# A nanobody interface at the histidine of an Hpt domain

A single histidine stands out on the helical surface of the target, an Hpt domain-containing protein from Gammaproteobacteria. The site around it includes aliphatic, small polar and acidic side chains.

Target sequence: MSQSVDTDNLEMLKEVIGDDLIEILQAYLDTTPAIMMKIQSSLNMGDAASVQLNAHTLKGSSANIGATLLPDLSAQLESLAKAGDLSTQAESIYSSIIQEDRNVSLFLKTYIQQF

Starting nanobody: QVQLQESGGGLVQAGGSLRLSCAASGGKRRLYFMAWFRQAPGKAREFAAGINIIFRSIDYEDSVKGRFTISRDNAKNTMYLQMNSLKPEDTAVYYCAAVVMAGSGGELDPDDYDYWGKGTQVTVSS

Here is the predicted structure of the unmutated complex.
């Protein structure tokens, strides 16, 4: 099993809210690319406040759907941005966020199809 | 359409407490996220506290963390904000806001909210 998403949490929610979970997961998939683009553009511009805001959002949204690594990576980027530190370490963490976002997105697309 | 009704505002001395309520009614879709925003005189409307109805996660703006507690009563479809250790800088109109669809990634941004109450005044005197 992939460690990118905790499926027990999703299965519990599915039992409670049924097919409404599909709409929620699809909304995550639909909105996350814009969050990722904003983080990238804000890093390029040195806009630490915007990096902090969007990393915070990604941390919360990915945690809600049961992602495991992505919230932790997002929290690290948020913390660096809060300190005004957009150096090589922030870029390295963002590279890991990109890869983990891909892992989570692929998992969710497959998960939705199995409804 | 969802209708939001705030109550519980008023005048209180610094160090005191107030409890705000936001009753939600109408609409057939599940509420996804509810939040309290506040607007001090001459300032922009700012996020104070929010609760995700589906995932039950809670978020606080840093200046209220530890002093404010958000909660929800599902049976009454009512969100509460318990405000303790109030300071003069907490003086603001407090607005209840809600999203009924799975939200964008910007729950802190007032532009992402579909429904708003009319607000309730909180005044903290020294």
């Amino acid at each position: 099993m992939s460690q990118s998403v905790d499926t027990d949490n999703l299965e519990m929610l599915k039992e409670v809210i049924g097919d409404d979970l599909i709409e929620i997961l699809q909304a995550y998939l639909d909105t996350t690319p814009a969050i990722m683009m904003k983080i990238q553009s804000s890093l390029n511009m040195g806009d630490a406040a915007s990096v902090q805001l969007n990393a915070h959002t990604l941390k919360g949204s990915s945690a809600n759907i049961g992602a495991t690594l992505l919230p932790d990576l997002s929290a690290q980027l948020e913390s660096l941005a809060k300190a005004g530190d957009l150096s090589t370490q922030a870029e390295s963490i963002y590279s890991s966020i990109i890869q983990e976002d891909r892992n989570v997105s692929l998992f969710l697309k497959t998960y939705i199809q199995q409804f | 359409q969802v209708q939001l009704q705030e109550s519980g505002g008023g005048l209180v001395q610094a160090g005191g407490s107030l409890r705000l309520s936001c009753a939600a009614s109408g609409g057939k879709r599940r509420l996804y996220f509810m939040a309290w925003f506040r607007q001090a005189p001459g300032k922009a409307r700012e996020f104070a506290a929010g609760i995700n109805i589906i995932f039950r996660s809670i978020d606080y703006e840093d200046s209220v963390k530890g002093r404010f507690t958000i909660s929800r009563d599902n049976a009454k479809n009512t969100m509460y904000l318990q405000m303790n250790s109030l300071k003069p800088e907490d003086t603001a109109v407090y607005y209840c806001a809600a999203v009924v669809m799975a939200g964008s990634g910007g729950e802190l941004d007032p532009d992402d909210y579909d429904y708003w109450g009319k607000g309730t005044q909180v005044t903290v005197s020294s």

All structures and outcomes described here come from computational prediction, and none has been measured in an experiment. Residues are numbered sequentially along each chain, without an antibody numbering scheme. Each variant is made from, and compared with, the best design so far, called the template.

In the starting model, binder R29 and R30 in CDR1 form salt bridges with target E23 and D20, respectively. In CDR2, I54 rests on target I17 and I24, F55 lies against target L13, I24 and N64, and D59 hydrogen-bonds to the target histidine, H56. Framework D62 pairs with target K82. In CDR3, M101 meets target E23, and L108 covers target L53 and H56.

## CDR2 and the surface around target H56

I54L, in CDR2, lowers predicted affinity. The isoleucine sits against target I17 and I24, whereas the leucine variant cannot be placed with confidence. Both side chains are hydrophobic and equal in size, which suggests that the position of the branch matters here.

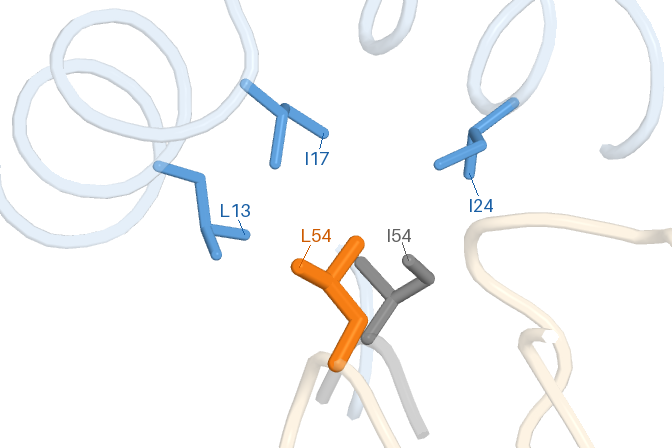
I54L is laid onto the template's pose near target L13, I17 and I24, with the old side chain gray, the new one orange and target residues blue. Here and below, any dashes link polar atoms that lie close in one sampled model; the text follows the consensus of the predictions, so the two can differ.

D59E/S104G/G106R leaves predicted affinity about the same, and the template is retained. Binder E59 keeps the hydrogen bond to target H56, so a longer carboxylate appears acceptable. In CDR3, position 104 only grazes the target before and after, and R106 finds no lasting partner where glycine brushed target T57.

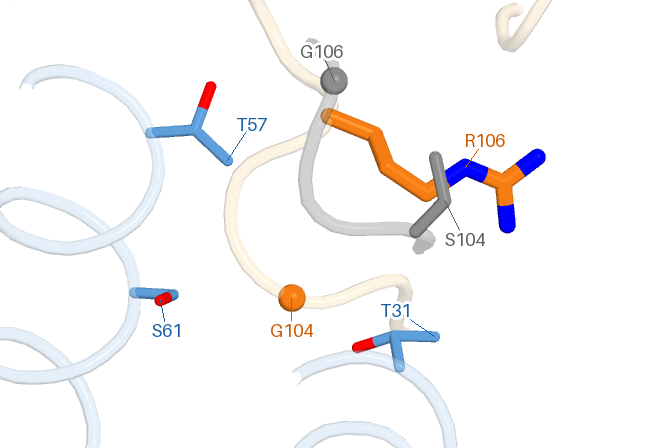
G106R and S104G are shown with target T31, T57 and S61.

L108Y is predicted to be roughly neutral and is not adopted. The tyrosine covers target L53 and H56 as leucine does and adds a hydrogen bond to H56. The salt bridge from binder D62 to target K82 disappears, possibly offsetting that gain.

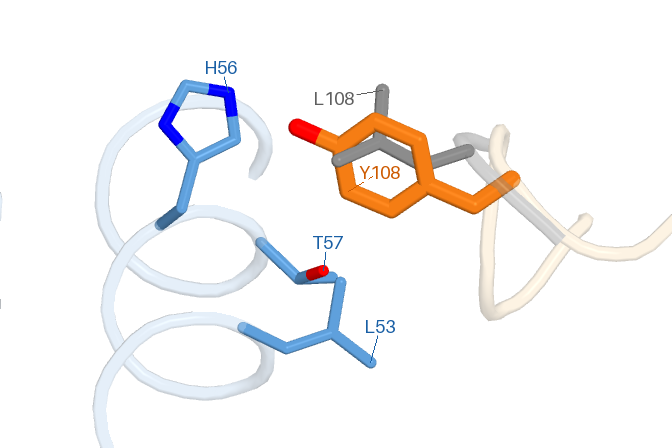
L108Y is shown with target L53, H56 and T57.

## The target helix from D20 to T31

M101I/A102G/G105L, all in CDR3, is predicted to stabilize the complex and becomes the template. Binder I101 extends the methionine's contact with target E23 to D20 and I24, while position 102 remains marginal. L105 lies against target Y28 and S61, where glycine only skimmed the surface. Added nonpolar packing is a plausible cause, although the mutations are not tested separately.

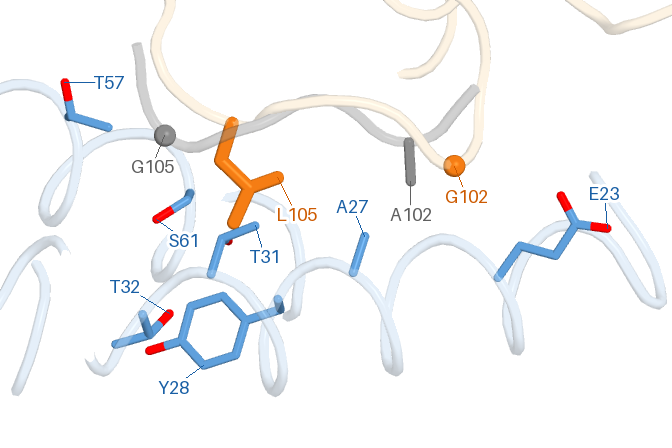
G105L and A102G are shown with target E23, A27, Y28, T31 and S61.

With Y32G in CDR1, predicted affinity is lower. The tyrosine rests on target I24, and without it no reliable pose emerges. Glycine removes the ring and loosens the backbone, and either change could account for the loss.

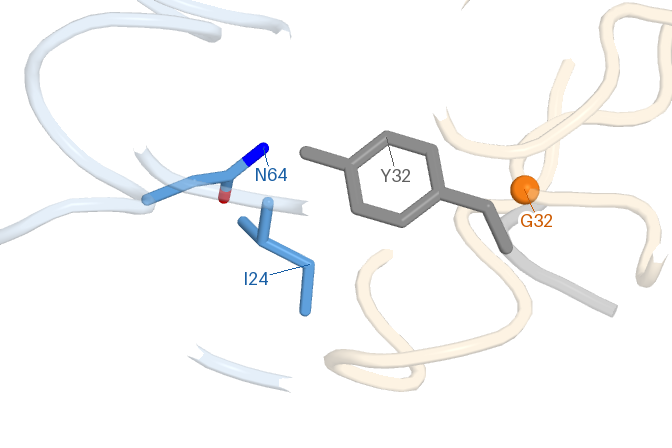
Y32G is shown with target I24 and N64.

L105F makes little difference to predicted affinity, so leucine stays. The ring retains target Y28 and S61 and also reaches I24 and A27. This surface seems to have room for a larger hydrophobe without rewarding it.

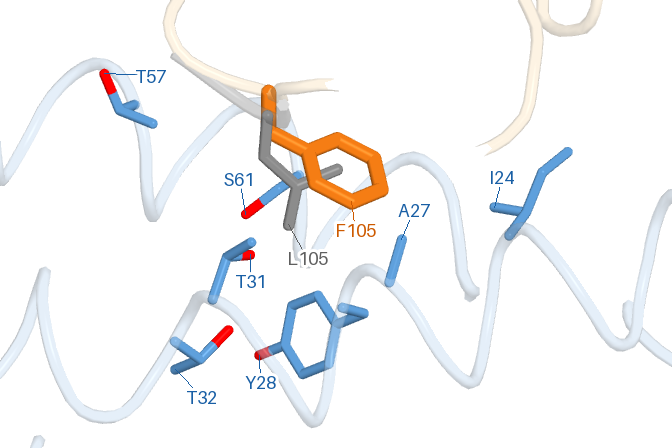
L105F is shown with target I24, A27, Y28 and S61.

## The loops around target I24 and N64

Y32F/F55R/G106A is predicted to destabilize the complex severely. In the template, binder Y32 contacts target I24, F55 contacts target L13 and N64, and G106 grazes target T57. The variant has no dependable pose. A charge beside target L13 is a likely liability, but its effect cannot be separated from the other mutations.

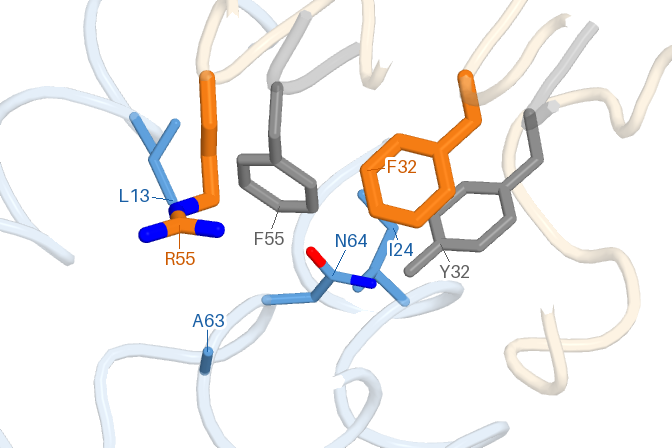
F55R and Y32F are shown with target L13, I24, A63 and N64.

N52D, in CDR2, gives much lower predicted affinity. The asparagine makes only glancing contact with target N64, yet the aspartate variant cannot be docked confidently. That contact alone does not explain so large an effect; a charge may be poorly tolerated this close to the interface.

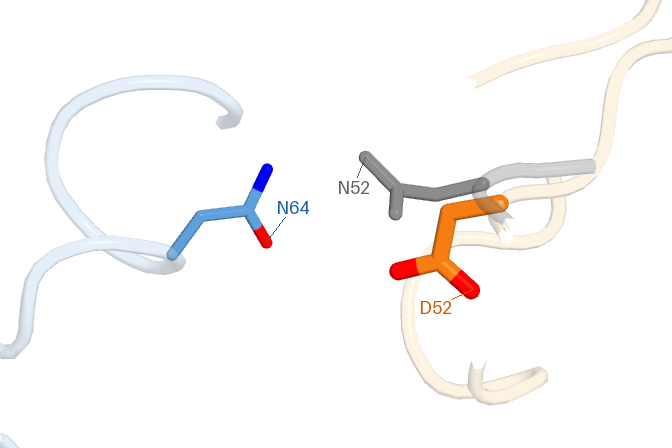
N52D is laid onto the template's pose beside target N64.

V100R, in CDR3, gives higher predicted affinity and is carried forward. Neither side chain holds a steady contact with the target. Elsewhere, binder E107 gains a hydrogen bond to target H56, while binder R29 loses target E23 and binder I101 loses target I24. The contacts offer no clear explanation, though altered loop shape or long-range attraction to the acidic target could contribute.

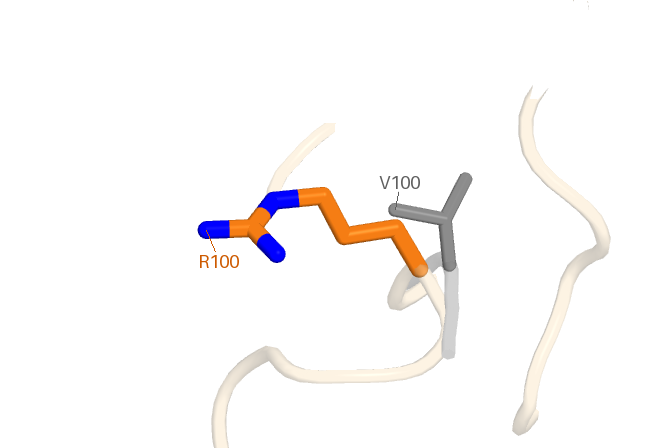
V100R is shown with no target residue close enough to be drawn.

For F55D/I101K/E107Y, predicted affinity is far lower. The mutations replace binder F55 against target L13 and N64, I101 against target D20 and E23, and the E107 carboxylate bonded to target H56. The resulting pose is uncertain. Lysine might suit the acidic pair, but aspartate is a poor chemical match for target L13 and is a plausible contributor to the loss.

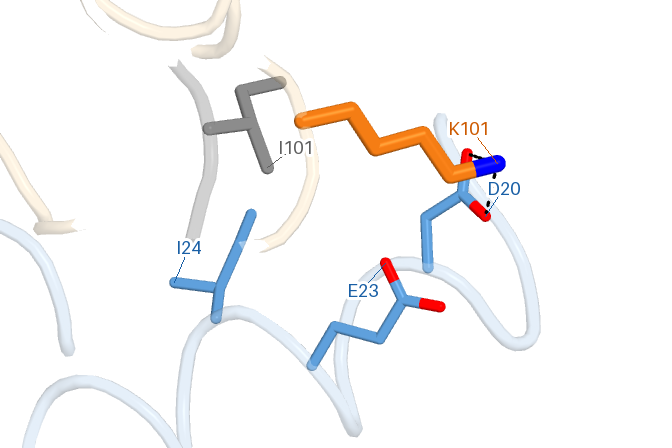
I101K is shown with target D20, E23 and I24.

R30H/I54M/F55H is predicted to destabilize the complex strongly. It alters the binder's salt bridge to target D20 together with both CDR2 hydrophobes over target L13, I17 and I24, and no trustworthy pose results. Histidine is usually uncharged and is more polar than phenylalanine, so both ion pairing and packing may suffer.

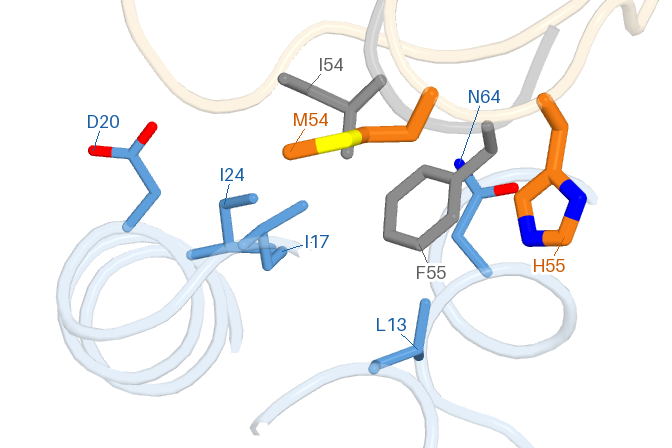
I54M and F55H are laid onto the template's pose near target L13, I17, D20, I24 and N64.

Y32N/R56G/V99T lowers predicted affinity. In this template, binder Y32 both covers target I24 and hydrogen-bonds to target N64, and asparagine does neither. Binder positions 56 and 99 have no stable partner before or after. Binder E107 also loses its bond to target H56, although L108 regains target L53. Loss of the ring is a reasonable explanation, consistent with Y32G.

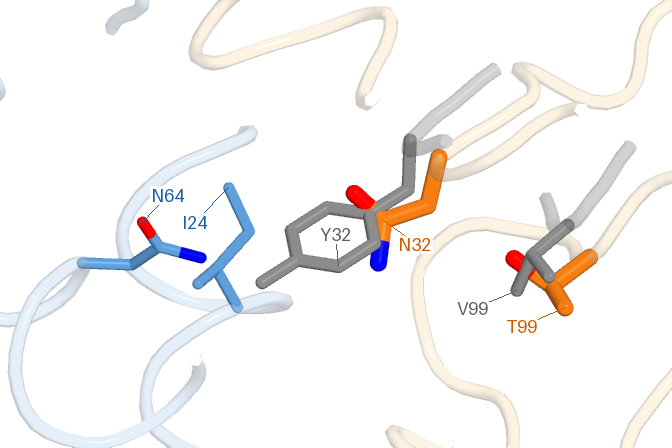
Y32N and V99T are shown with target I24 and N64.

S57P, in CDR2, sharply lowers predicted affinity. Proline presses against target A63 and N64, where serine only brushed N64, and the pose shifts. Binder R30 trades its salt bridge with target D20 for a hydrogen bond to the backbone of target V16. Binder Y32 now packs against target N64 and bonds to its backbone instead, and binder I54 loses target I17. The new contacts apparently do not repay the displaced ones.

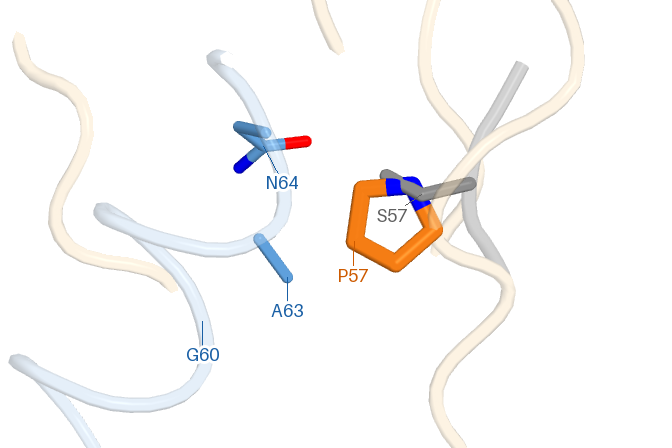
S57P is shown with target G60, A63 and N64, with the old binder laid onto the new pose.

## CDR1 and CDR3, from target I24 to H56

Y32F/R100V/L105G is predicted to destabilize the complex greatly. Binder F32 keeps target I24 but lacks the hydroxyl that bonds to N64. G105 gives up target A27, Y28 and S61, and position 100 still has no steady contact. In the shifted pose, binder R29 regains target E23, R30 meets target I17, I54 moves from target I17 to L13, and E107 releases target H56. Two mutations undo adopted changes, which probably contributes to the loss.

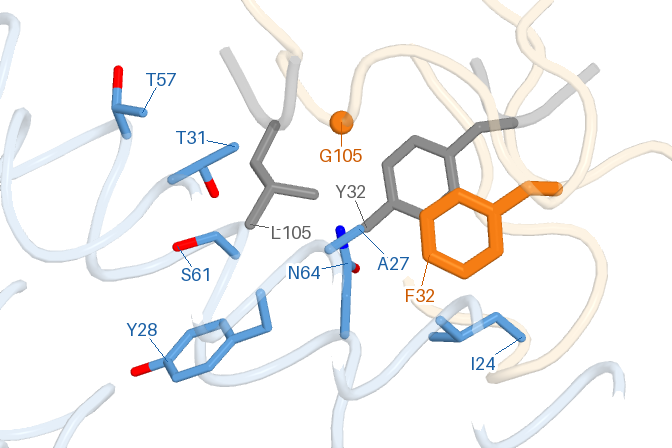
L105G and Y32F are shown with target I24, A27, Y28, S61 and N64.

Predicted affinity is lower for Y32L/S57N/L108Y. Binder L32 retains target I24 without the bond to N64, N57 contacts target A63, and Y108 lies on target H56 and G60. The pose moves, bringing binder F33 and N52 to target N64 and binder R30 to target I17. Binder D59 and E107 both lose their hydrogen bonds to target H56, which may outweigh those gains.

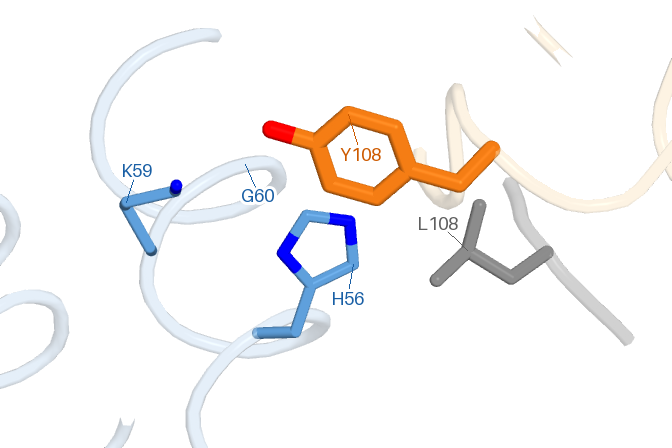
L108Y is shown with target H56, K59 and G60.

L108F gives much higher predicted affinity and becomes the template. Leucine here contacts only target H56, whereas phenylalanine spans L53 and H56. Binder D59 adds packing against that histidine, and binder D109 forms a salt bridge with target K38. The binder loses the Y32 bond to target N64, the D62 bridge to target K82 and the L105 contact with target S61. A nonpolar ring appears to suit this leucine–histidine surface. The neutral L108Y result comes from an earlier template, so the difference cannot be assigned to the hydroxyl alone.

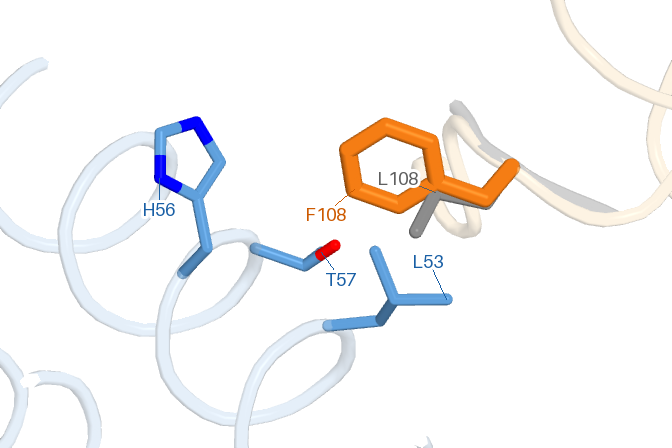
L108F is shown with target L53, H56 and T57, with the old binder laid onto the new pose.

## The whole interface

The best design overall carries V100R/M101I/A102G/G105L/L108F, all in CDR3. Its predicted affinity is far higher than that of the starting nanobody, and its interface is modelled with confidence.

Final sequence: QVQLQESGGGLVQAGGSLRLSCAASGGKRRLYFMAWFRQAPGKAREFAAGINIIFRSIDYEDSVKGRFTISRDNAKNTMYLQMNSLKPEDTAVYYCAAVRIGGSLGEFDPDDYDYWGKGTQVTVSS

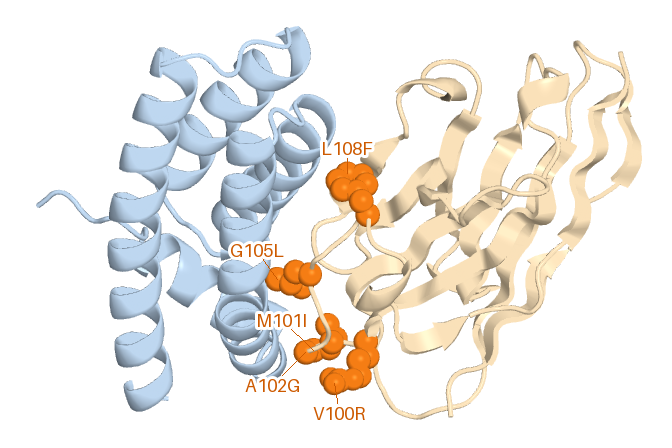
The final complex is shown with the target pale blue, the binder pale orange and side chains that differ from the start as orange spheres.

The predictions favor a binder that covers the target's helices with nonpolar side chains and flanks them with complementary charges. Around target L53 and H56, they favor phenylalanine at binder position 108 and a carboxylate at 59. Target A27, Y28 and T31 accept a hydrophobe at binder 105, where leucine suffices and the backbone hydrogen-bonds to T31. The target's L13, I17 and I24 patch is best served by binder Y32, I54 and F55. Binder I101 lies along target D20 and E23, while binder R30 and D109 pair with target D20 and K38. Arginine is preferred to valine at binder 100 despite having no steady partner.

The predictions disfavor leucine at binder 54, aspartate at 52, proline at 57 and removal of the ring at 32. Charged or polar replacements for F55 also fare poorly, although they appear only alongside other mutations. Extra contacts are not enough in themselves, particularly when they come with a shift of the pose.